# Substitutions in a minibinder against a death-on-curing family toxin

The target was a type II toxin-antitoxin system death-on-curing family toxin from Thermoactinomycetaceae.

Target sequence: MGRDIRYLTVSEIVEIHMMIMRDYGEGEQAGVMFPDRLESASERPKAVFFEKELYPTIWDKAACLLQSIIQEHIFHNGNKRTGLACMEIFLMLNGYQFRMRNGDTEEFIVNIAMSSEYKGKEGVSNMSQVIQSFTIPISLNR

Starting minibinder: DDDDSDDSEESVDKFLELMVDIFFEQFEEEDDGESKEELEEMLKEVYEELIKEFKSFGGKGGSFRFSDIFREFFRVAERNFFQ

In silico complex, binder last:
């Protein structure tokens, strides 16, 4: 039984962002700042070279999406909050729940934006290890 | 004429429609239109209750993340529609 990965679409990422800004924004400007970067972020987890995925595990894909949204400044505001929500929803759609305490999550997300440890492809690998460590399988319908 | 109110409500409706589509996909159920609208209305009520609770804490959502809304939607959909 092959498992198809459920990726978030551009439209889904935008709608998640708009809801976050509606509920958690404090008058900050919402919306897409760099549309090309948004499209790239939605496609990057699917990247394939010679029929091999560049981001093969679900953790790699989640990390890749999170890194892109936070570090590419896709939205005018709310990039950290949007990135976190998108990563968590992506995992839930694929049968996993990210379970990190809120304070630790905030520190992790800030470090993704600020620390060289989380830059580039090695940064994706480092993030992937953290995400995997705090993610458990969920049962959706048993 | 102004779009501020319409944009806000339209965003909620668009998001809820998206959630309904996702849940019918996840639970592999056929859509007859009426079932999707019924789920959407139920999720809107859940959303409004959750946001009221968030605001009653003065917006101090330290333990309240946006993904908690999505999780509650999933739980409600499973329990009441897809069992």

Every structure and binding outcome described here came from computation, not from experiment.

## Trial 1: S8N, V12L, R71Q

In the starting binder, Ser8 hydrogen-bonded to target Arg22, Val12 lay against target Met19 and Arg22, and Arg71 rested on target Met92. Predicted binding was essentially unchanged, so the start remained the working design. Asn8 only grazed Arg22, Leu12 kept Met19, and Gln71 hydrogen-bonded to target Gln97. Gains and losses may have cancelled.

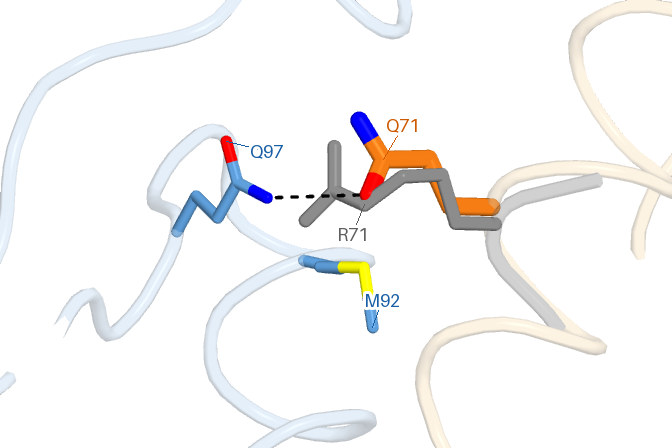
R71Q near target Met92 and Gln97, with the old side chain gray, the new one orange and target residues blue. Dashes in these pictures mark polar contacts in a single prediction; the text goes by what most predictions agree on, which may be fewer bonds.

## Trial 2: V12E, I22T, F66Y

Binder Val12 touched target Met19 and Arg22, while Ile22 brushed target Arg6, Glu12 and Leu93. Phe66 sat among target Ile16, Met19, Ile20, Tyr24, Ala85 and Ile89. Predicted affinity was far lower, and the variant could not be placed reliably. All three substitutions added polarity, and a hydroxyl at position 66 may have been especially costly in such hydrophobic surroundings.

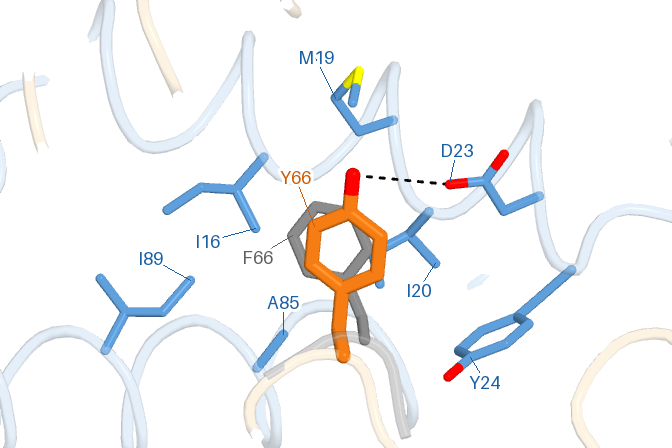
F66Y among target Ile16, Met19, Ile20, Tyr24, Ala85 and Ile89.

## Trial 3: S11D, E25K, R71A

Binder Ser11 lightly touched target Glu15 and Met19, Glu25 formed a salt bridge with target Arg6, and Arg71 met target Met92. The set was predicted to destabilize the complex. Asp11 put a negative charge beside Glu15, Lys25 lost the salt bridge, and Ala71 hardly reached the target. Any of these could have contributed.

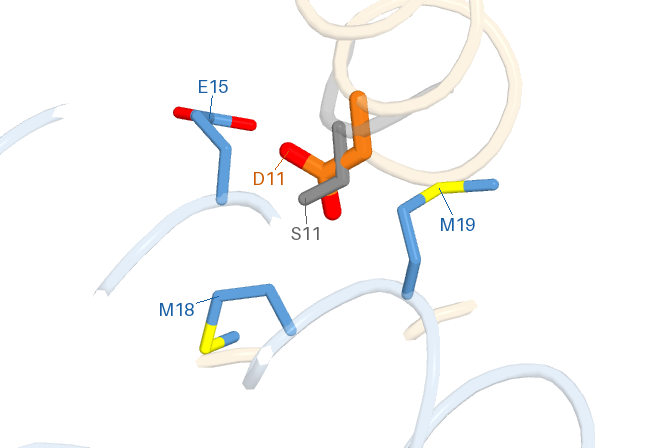
S11D beside target Glu15, Met18 and Met19.

## Trial 4: F15V, F66Y, F70K

Binder Phe15 covered target Glu15, Ile16 and Met19, Phe66 filled its hydrophobic site, and Phe70 lay over target Ile89, Met92 and Leu93. Predicted binding was sharply reduced, with no dependable model of the complex. Shrinking one ring, adding a hydroxyl to another and replacing the third with a charge probably disrupted the nonpolar center of the interface.

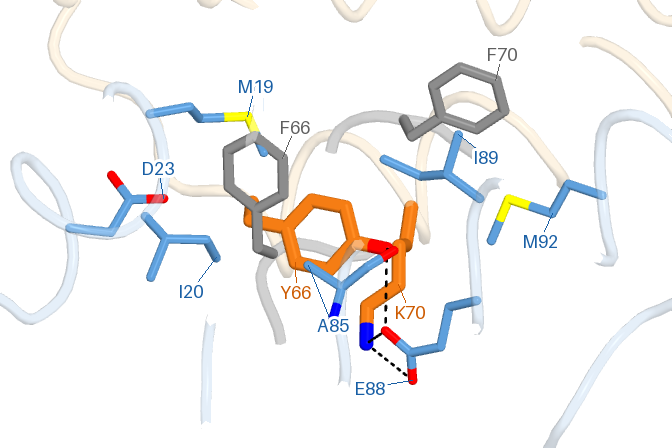
F66Y and F70K near target Met19, Ile20, Ala85, Glu88, Ile89 and Met92.

## Trial 5: S11L, S67H

Binder Ser11 made only glancing contact with target Glu15 and Met19, and Ser67 hydrogen-bonded to target Glu88. Predicted affinity was higher, and this variant became the working design.

Leu11 settled against target Glu15 and Met18. His67 kept the Glu88 bond while reaching target Phe98 and hydrogen-bonding to the backbone of target Met100. The binder also shifted, and its Glu25 lost the salt bridge to Arg6. Both larger side chains plausibly filled space that serine had left empty, though neither was tested alone.

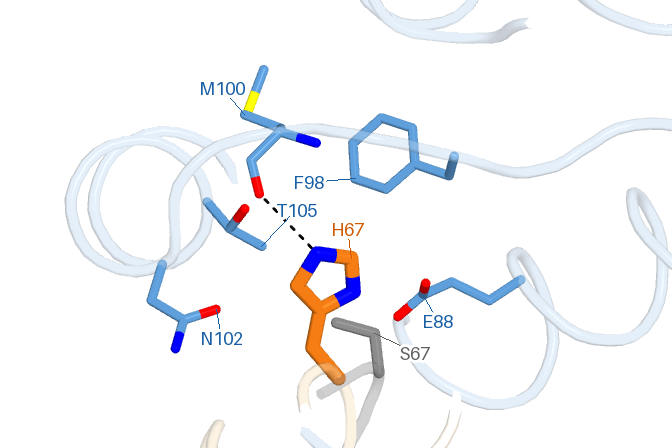
S67H near target Glu88, Phe98 and Met100, with the old binder laid onto the new pose.

## Trial 6: E9D, G62N, F64Y

Binder Glu9 skimmed target Arg22, and Gly62 skimmed target Tyr24. After the shift, Phe64 lay against target Lys80, Glu106 and Ile109. The substitutions were predicted to stabilize the complex, and all were carried forward.

Tyr64 kept those neighbors and added target Arg81. Asp9 remained marginal, and Asn62 lightly touched target Asn102 and Glu106. Tyrosine may have suited this partly charged surface, but the contact changes were too modest to explain the gain securely.

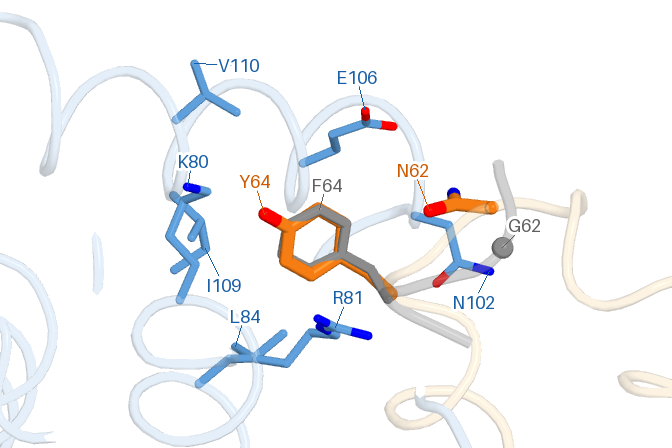
F64Y and G62N near target Lys80, Arg81, Asn102, Glu106 and Ile109.

## Trial 7: V20A, R65N, D68N

Binder Val20 had no lasting target contact, Arg65 grazed target Tyr24, and Asp68 hydrogen-bonded to target Asn102. Predicted affinity held about level, and the working design stayed. Ala20 and Asn65 were as peripheral as their predecessors. Asn68 preserved the hydrogen bond, which apparently did not need a charge.

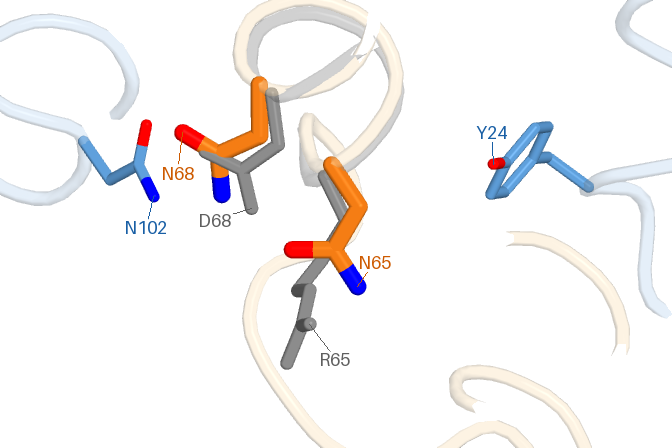
D68N and R65N near target Asn102 and Tyr24.

## Trial 8: D7M, E25W, F74L

Binder Asp7 brushed target Arg22, Glu25 now paired with target Arg3, and Phe74 rested on target Met92, Gln97 and Ile138. The computed complex was strongly destabilized, and its arrangement became uncertain. Removing two acidic residues near target arginines could have mattered, as could the smaller side chain at position 74, but the effects could not be separated.

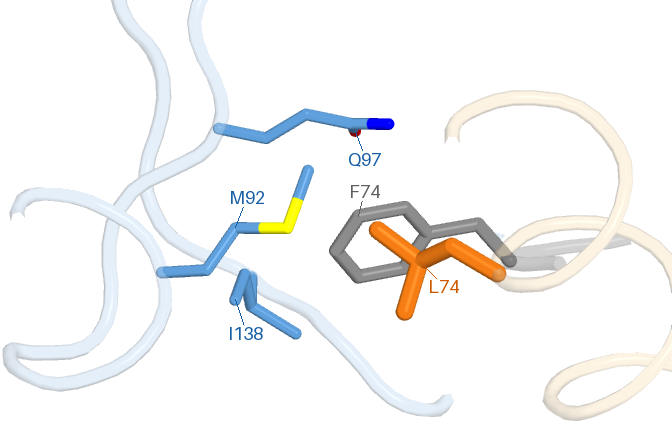
F74L near target Met92, Gln97 and Ile138.

## Trial 9: F27I, Y47W, F66Y

Binder Phe27 touched target Ile138 and Ser139. Tyr47 lay on target Met19 and hydrogen-bonded to target Asp23, while Phe66 contacted target Met19, Ile20, Tyr24 and Ala85. Predicted affinity was much lower, with no trustworthy binding mode. Every variant carrying F66Y had failed this way, suggesting that its site tolerated a hydroxyl poorly. It always had companions, however, and here Y47W also removed a hydroxyl able to bond to Asp23.

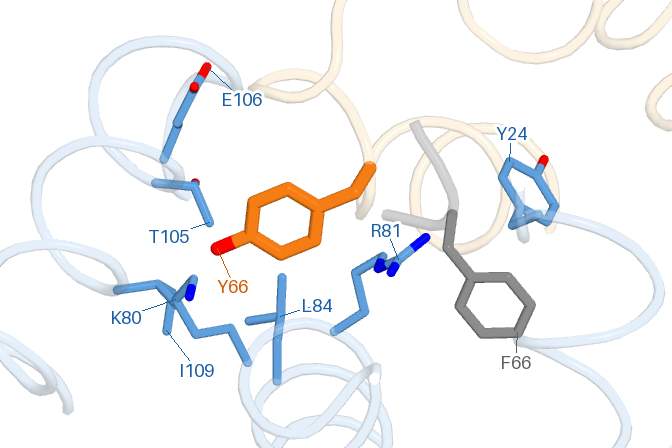
F66Y near target Tyr24, Lys80, Arg81 and Leu84, with the variant laid onto the earlier design's pose.

## Trial 10: L18I, F74Y, F82N

Binder Leu18 loosely bordered target Arg6, Glu12, Ile89 and Leu93. Phe74 met target Met92, Gln97 and Ile138, and Phe82 had no consistent partner. Predicted binding scarcely moved, and nothing was adopted. Ile18 and Asn82 contributed little contact. Tyr74 gave up Met92 but hydrogen-bonded to the Ile138 backbone, perhaps an even trade.

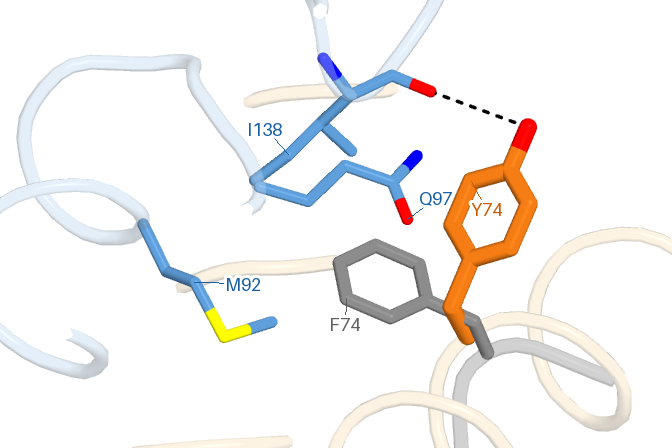
F74Y near target Met92, Gln97 and Ile138.

## Trial 11: L18W, F27L

Binder Leu18 sat just within reach of target Glu12, Ile89 and Leu93, and Phe27 lay against target Ile138 and Ser139. Together the substitutions reduced predicted binding.

Trp18 spread across target Leu8, Glu12, Ile16, Ile89 and Leu93, and Leu27 kept the old partners. However, binder residues 11, 12 and 15 lost contact with target Glu15, Met19 and Ile89, respectively. The indole may have displaced its helix, or the ring at position 27 may have been missed.

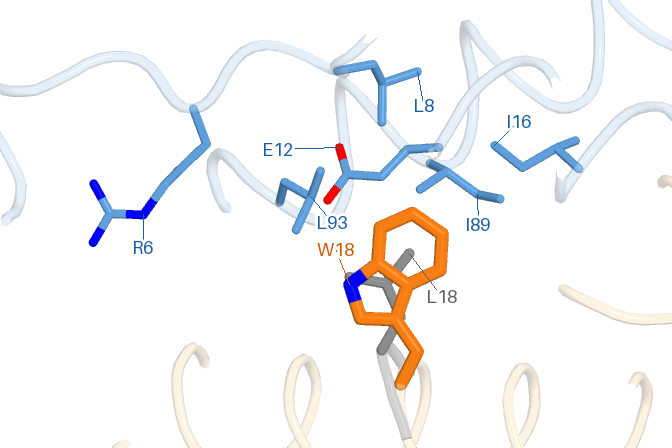
L18W among target Leu8, Glu12, Ile16, Ile89 and Leu93.

## Trial 12: L11E, F27Y, Y47M

Binder Leu11 covered target Glu15, Met18 and Met19, Phe27 met target Ile138 and Ser139, and Tyr47 hydrogen-bonded to target Asp23. Predicted affinity was lower. Binder Glu11 kept the methionines but lost Glu15, Tyr27 exchanged Ser139 for target Arg142, and Met47 no longer engaged Asp23. An acid near Glu15, as in trial 3, and the missing hydrogen bond were both plausible causes.

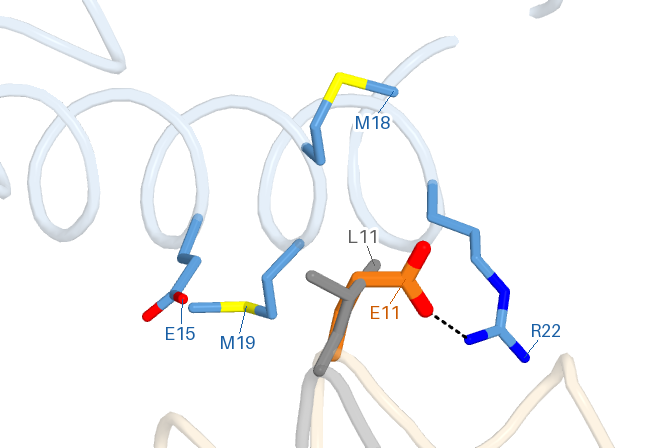
L11E near target Glu15, Met18, Met19 and Arg22.

## Trial 13: V12A, L18M, D68L

Binder Val12 rested on target Met19, Leu18 made light contacts around target Glu12, and Asp68 bonded to target Asn102. A large drop in predicted affinity followed. Met18 reached Glu12, but Ala12 largely withdrew from Met19 and Leu68 could not keep the hydrogen bond. Binder His67 also lost its bond to the target Met100 backbone. Loosening two separate regions may explain the size of the loss.

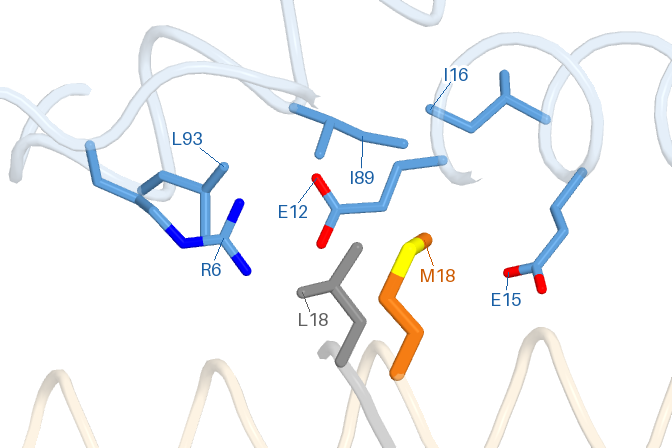
L18M near target Glu12, Ile16, Ile89 and Leu93.

## Trial 14: V12L, L18W, S63I

Binder Val12 contacted target Met19, Leu18 only skirted target Glu12 and Ile89, and Ser63 grazed target Arg81. Predicted binding was improved, and this became the working design.

Leu12 held Met19, Trp18 lay against target Leu8, Glu12, Ile16 and Ile89, and Ile63 reached target Glu106 and Ile109. Binder Tyr64 gained target Asn102. V12L had appeared in a neutral set and L18W in an unfavorable one, so the gain may have come from the added nonpolar contact of Ile63 or from the combination. Leucine at position 12 perhaps preserved the Met19 contact that valine had lost alongside Trp18.

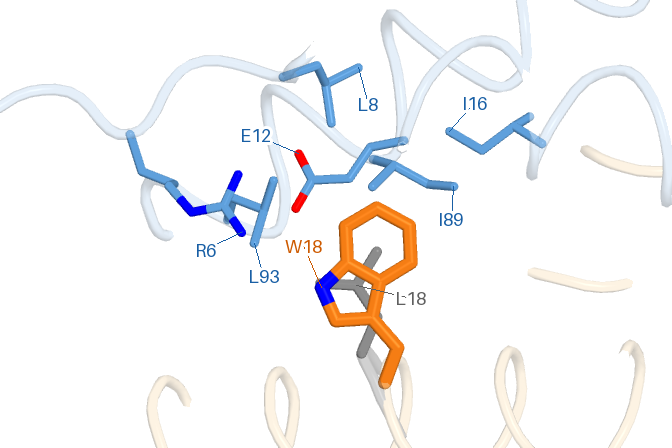
L18W among target Leu8, Glu12, Ile16 and Ile89.

## Trial 15: Q26I, Y64S

Binder Gln26 hydrogen-bonded to the backbone of target Leu93 and Gly95, and Tyr64 leaned on target Asn102. This pair was predicted to destabilize the complex. Ile26 touched target Met92 and Ile138 but had no side-chain group to form those bonds. Ser64 gained a hydrogen bond to target Glu106, which apparently did not make up for losing the amide and the ring.

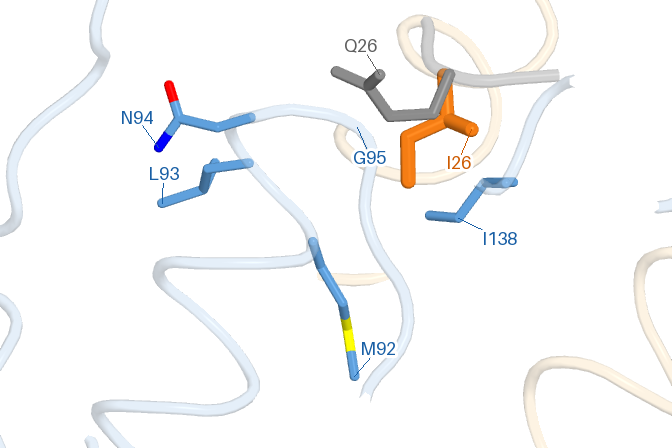
Q26I near target Met92, Leu93, Gly95 and Ile138.

## Trial 16: F70L, F74V

Binder Phe70 spanned target Ala85, Glu88, Ile89 and Met92, and Phe74 spanned target Met92, Gln97 and Ile138. Predicted affinity was about the same, and the working design was retained. Leu70 kept Glu88 and Met92, while Val74 kept only Gln97. Binder Phe15 and Phe23 gained contact with Ile89 and Met92, respectively, possibly compensating. This tolerance made F74L a less likely sole cause of the loss in trial 8.

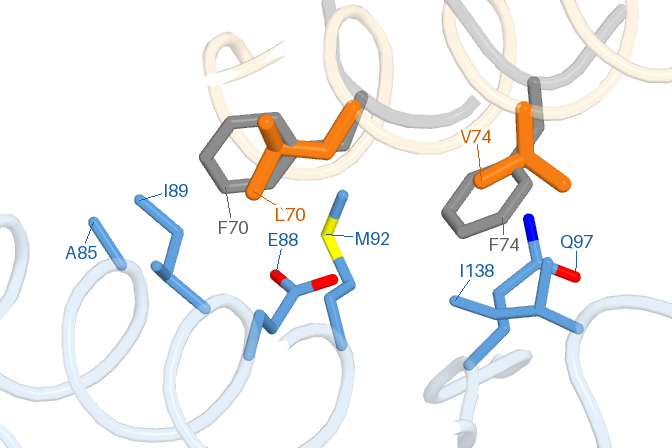
F70L and F74V near target Ala85, Glu88, Ile89, Met92, Gln97 and Ile138.

## Trial 17: K14R, G61A

Binder Lys14 formed a salt bridge with target Glu15, and Gly61 had no regular target contact. The pair left predicted binding effectively unchanged and was not kept. Arg14 maintained the bridge, as expected of another basic residue. Ala61 touched target Glu26 and hydrogen-bonded to it through its own backbone, with no evident net benefit.

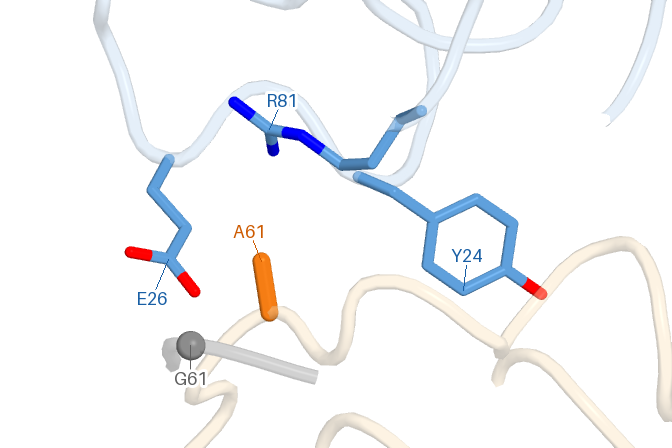
G61A near target Tyr24, Glu26 and Arg81.

## Trial 18: F66M, H67R

Binder Phe66 sat against target Met19, Ile20, Tyr24 and Ala85, and His67 bonded to target Glu88 and the Met100 backbone. Predicted binding was reduced. Met66 retained only Ile20 and Tyr24. Arg67 kept the backbone bond but, despite its positive charge, lost the hydrogen bond to Glu88. The flexible chains probably fitted less closely than the rings.

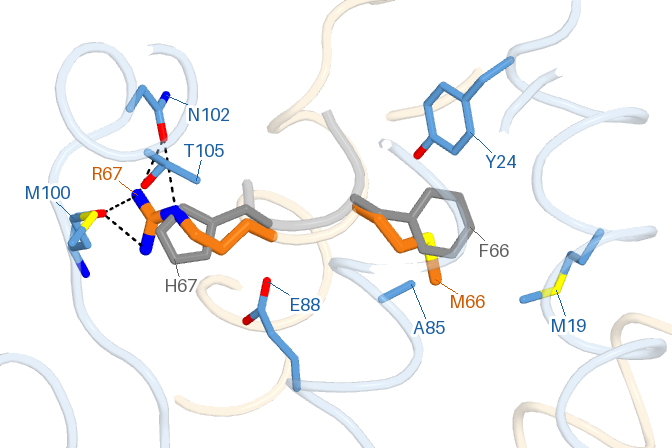
H67R and F66M near target Met19, Tyr24, Ala85, Glu88 and Met100.

## The final design

The best design came from trial 14 and carried E9D, S11L, V12L, L18W, G62N, S63I, F64Y and S67H. Its predicted affinity was far higher than that of the start, and its interface was modelled with confidence.

Final sequence: DDDDSDDSDELLDKFLEWMVDIFFEQFEEEDDGESKEELEEMLKEVYEELIKEFKSFGGKGNIYRFHDIFREFFRVAERNFFQ

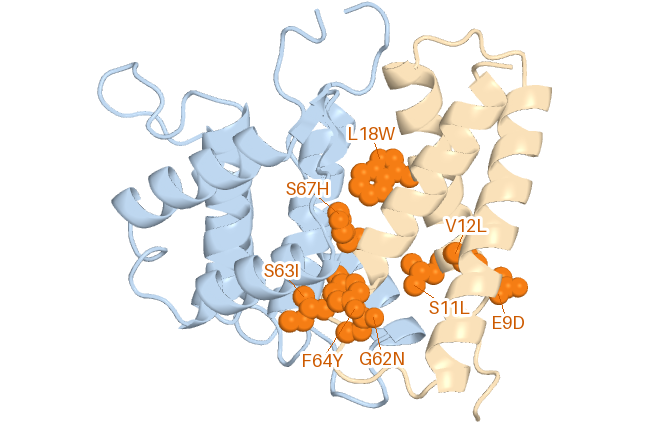
The whole final complex, with the target pale blue, the binder pale orange and side chains differing from the start as orange spheres.

## What the predictions favored against this target

The predictions favored nonpolar coverage of the target's helices. Binder Phe66 occupied the site formed by target Met19, Ile20, Tyr24 and Ala85, while Leu11, Leu12 and Phe15 gathered around Met19. Ile63 extended the coverage to target Ile109, and Trp18 helped cover target Ile16 and Ile89, though it appeared in both a gain and a loss. Binder positions 70 and 74, near target Met92, accepted smaller hydrophobic residues.

Around this core, the favored designs had well-placed polar groups: His67 for target Glu88 and the Met100 backbone, Gln26 for the target Leu93 and Gly95 backbone, and Tyr47 for target Asp23. Lysine or arginine at binder position 14 paired with target Glu15, and aspartate or asparagine at 68 bonded to target Asn102.

The predictions disfavored sets that put an acid at binder position 11, glutamate or alanine at 12, tyrosine or methionine at 66, or lysine at 70. Sets replacing Glu25 or Phe27, or removing the hydrogen-bonding groups at 26, 47 or 68, also fared worse. Because substitutions always came in groups, each of these preferences remained an inference.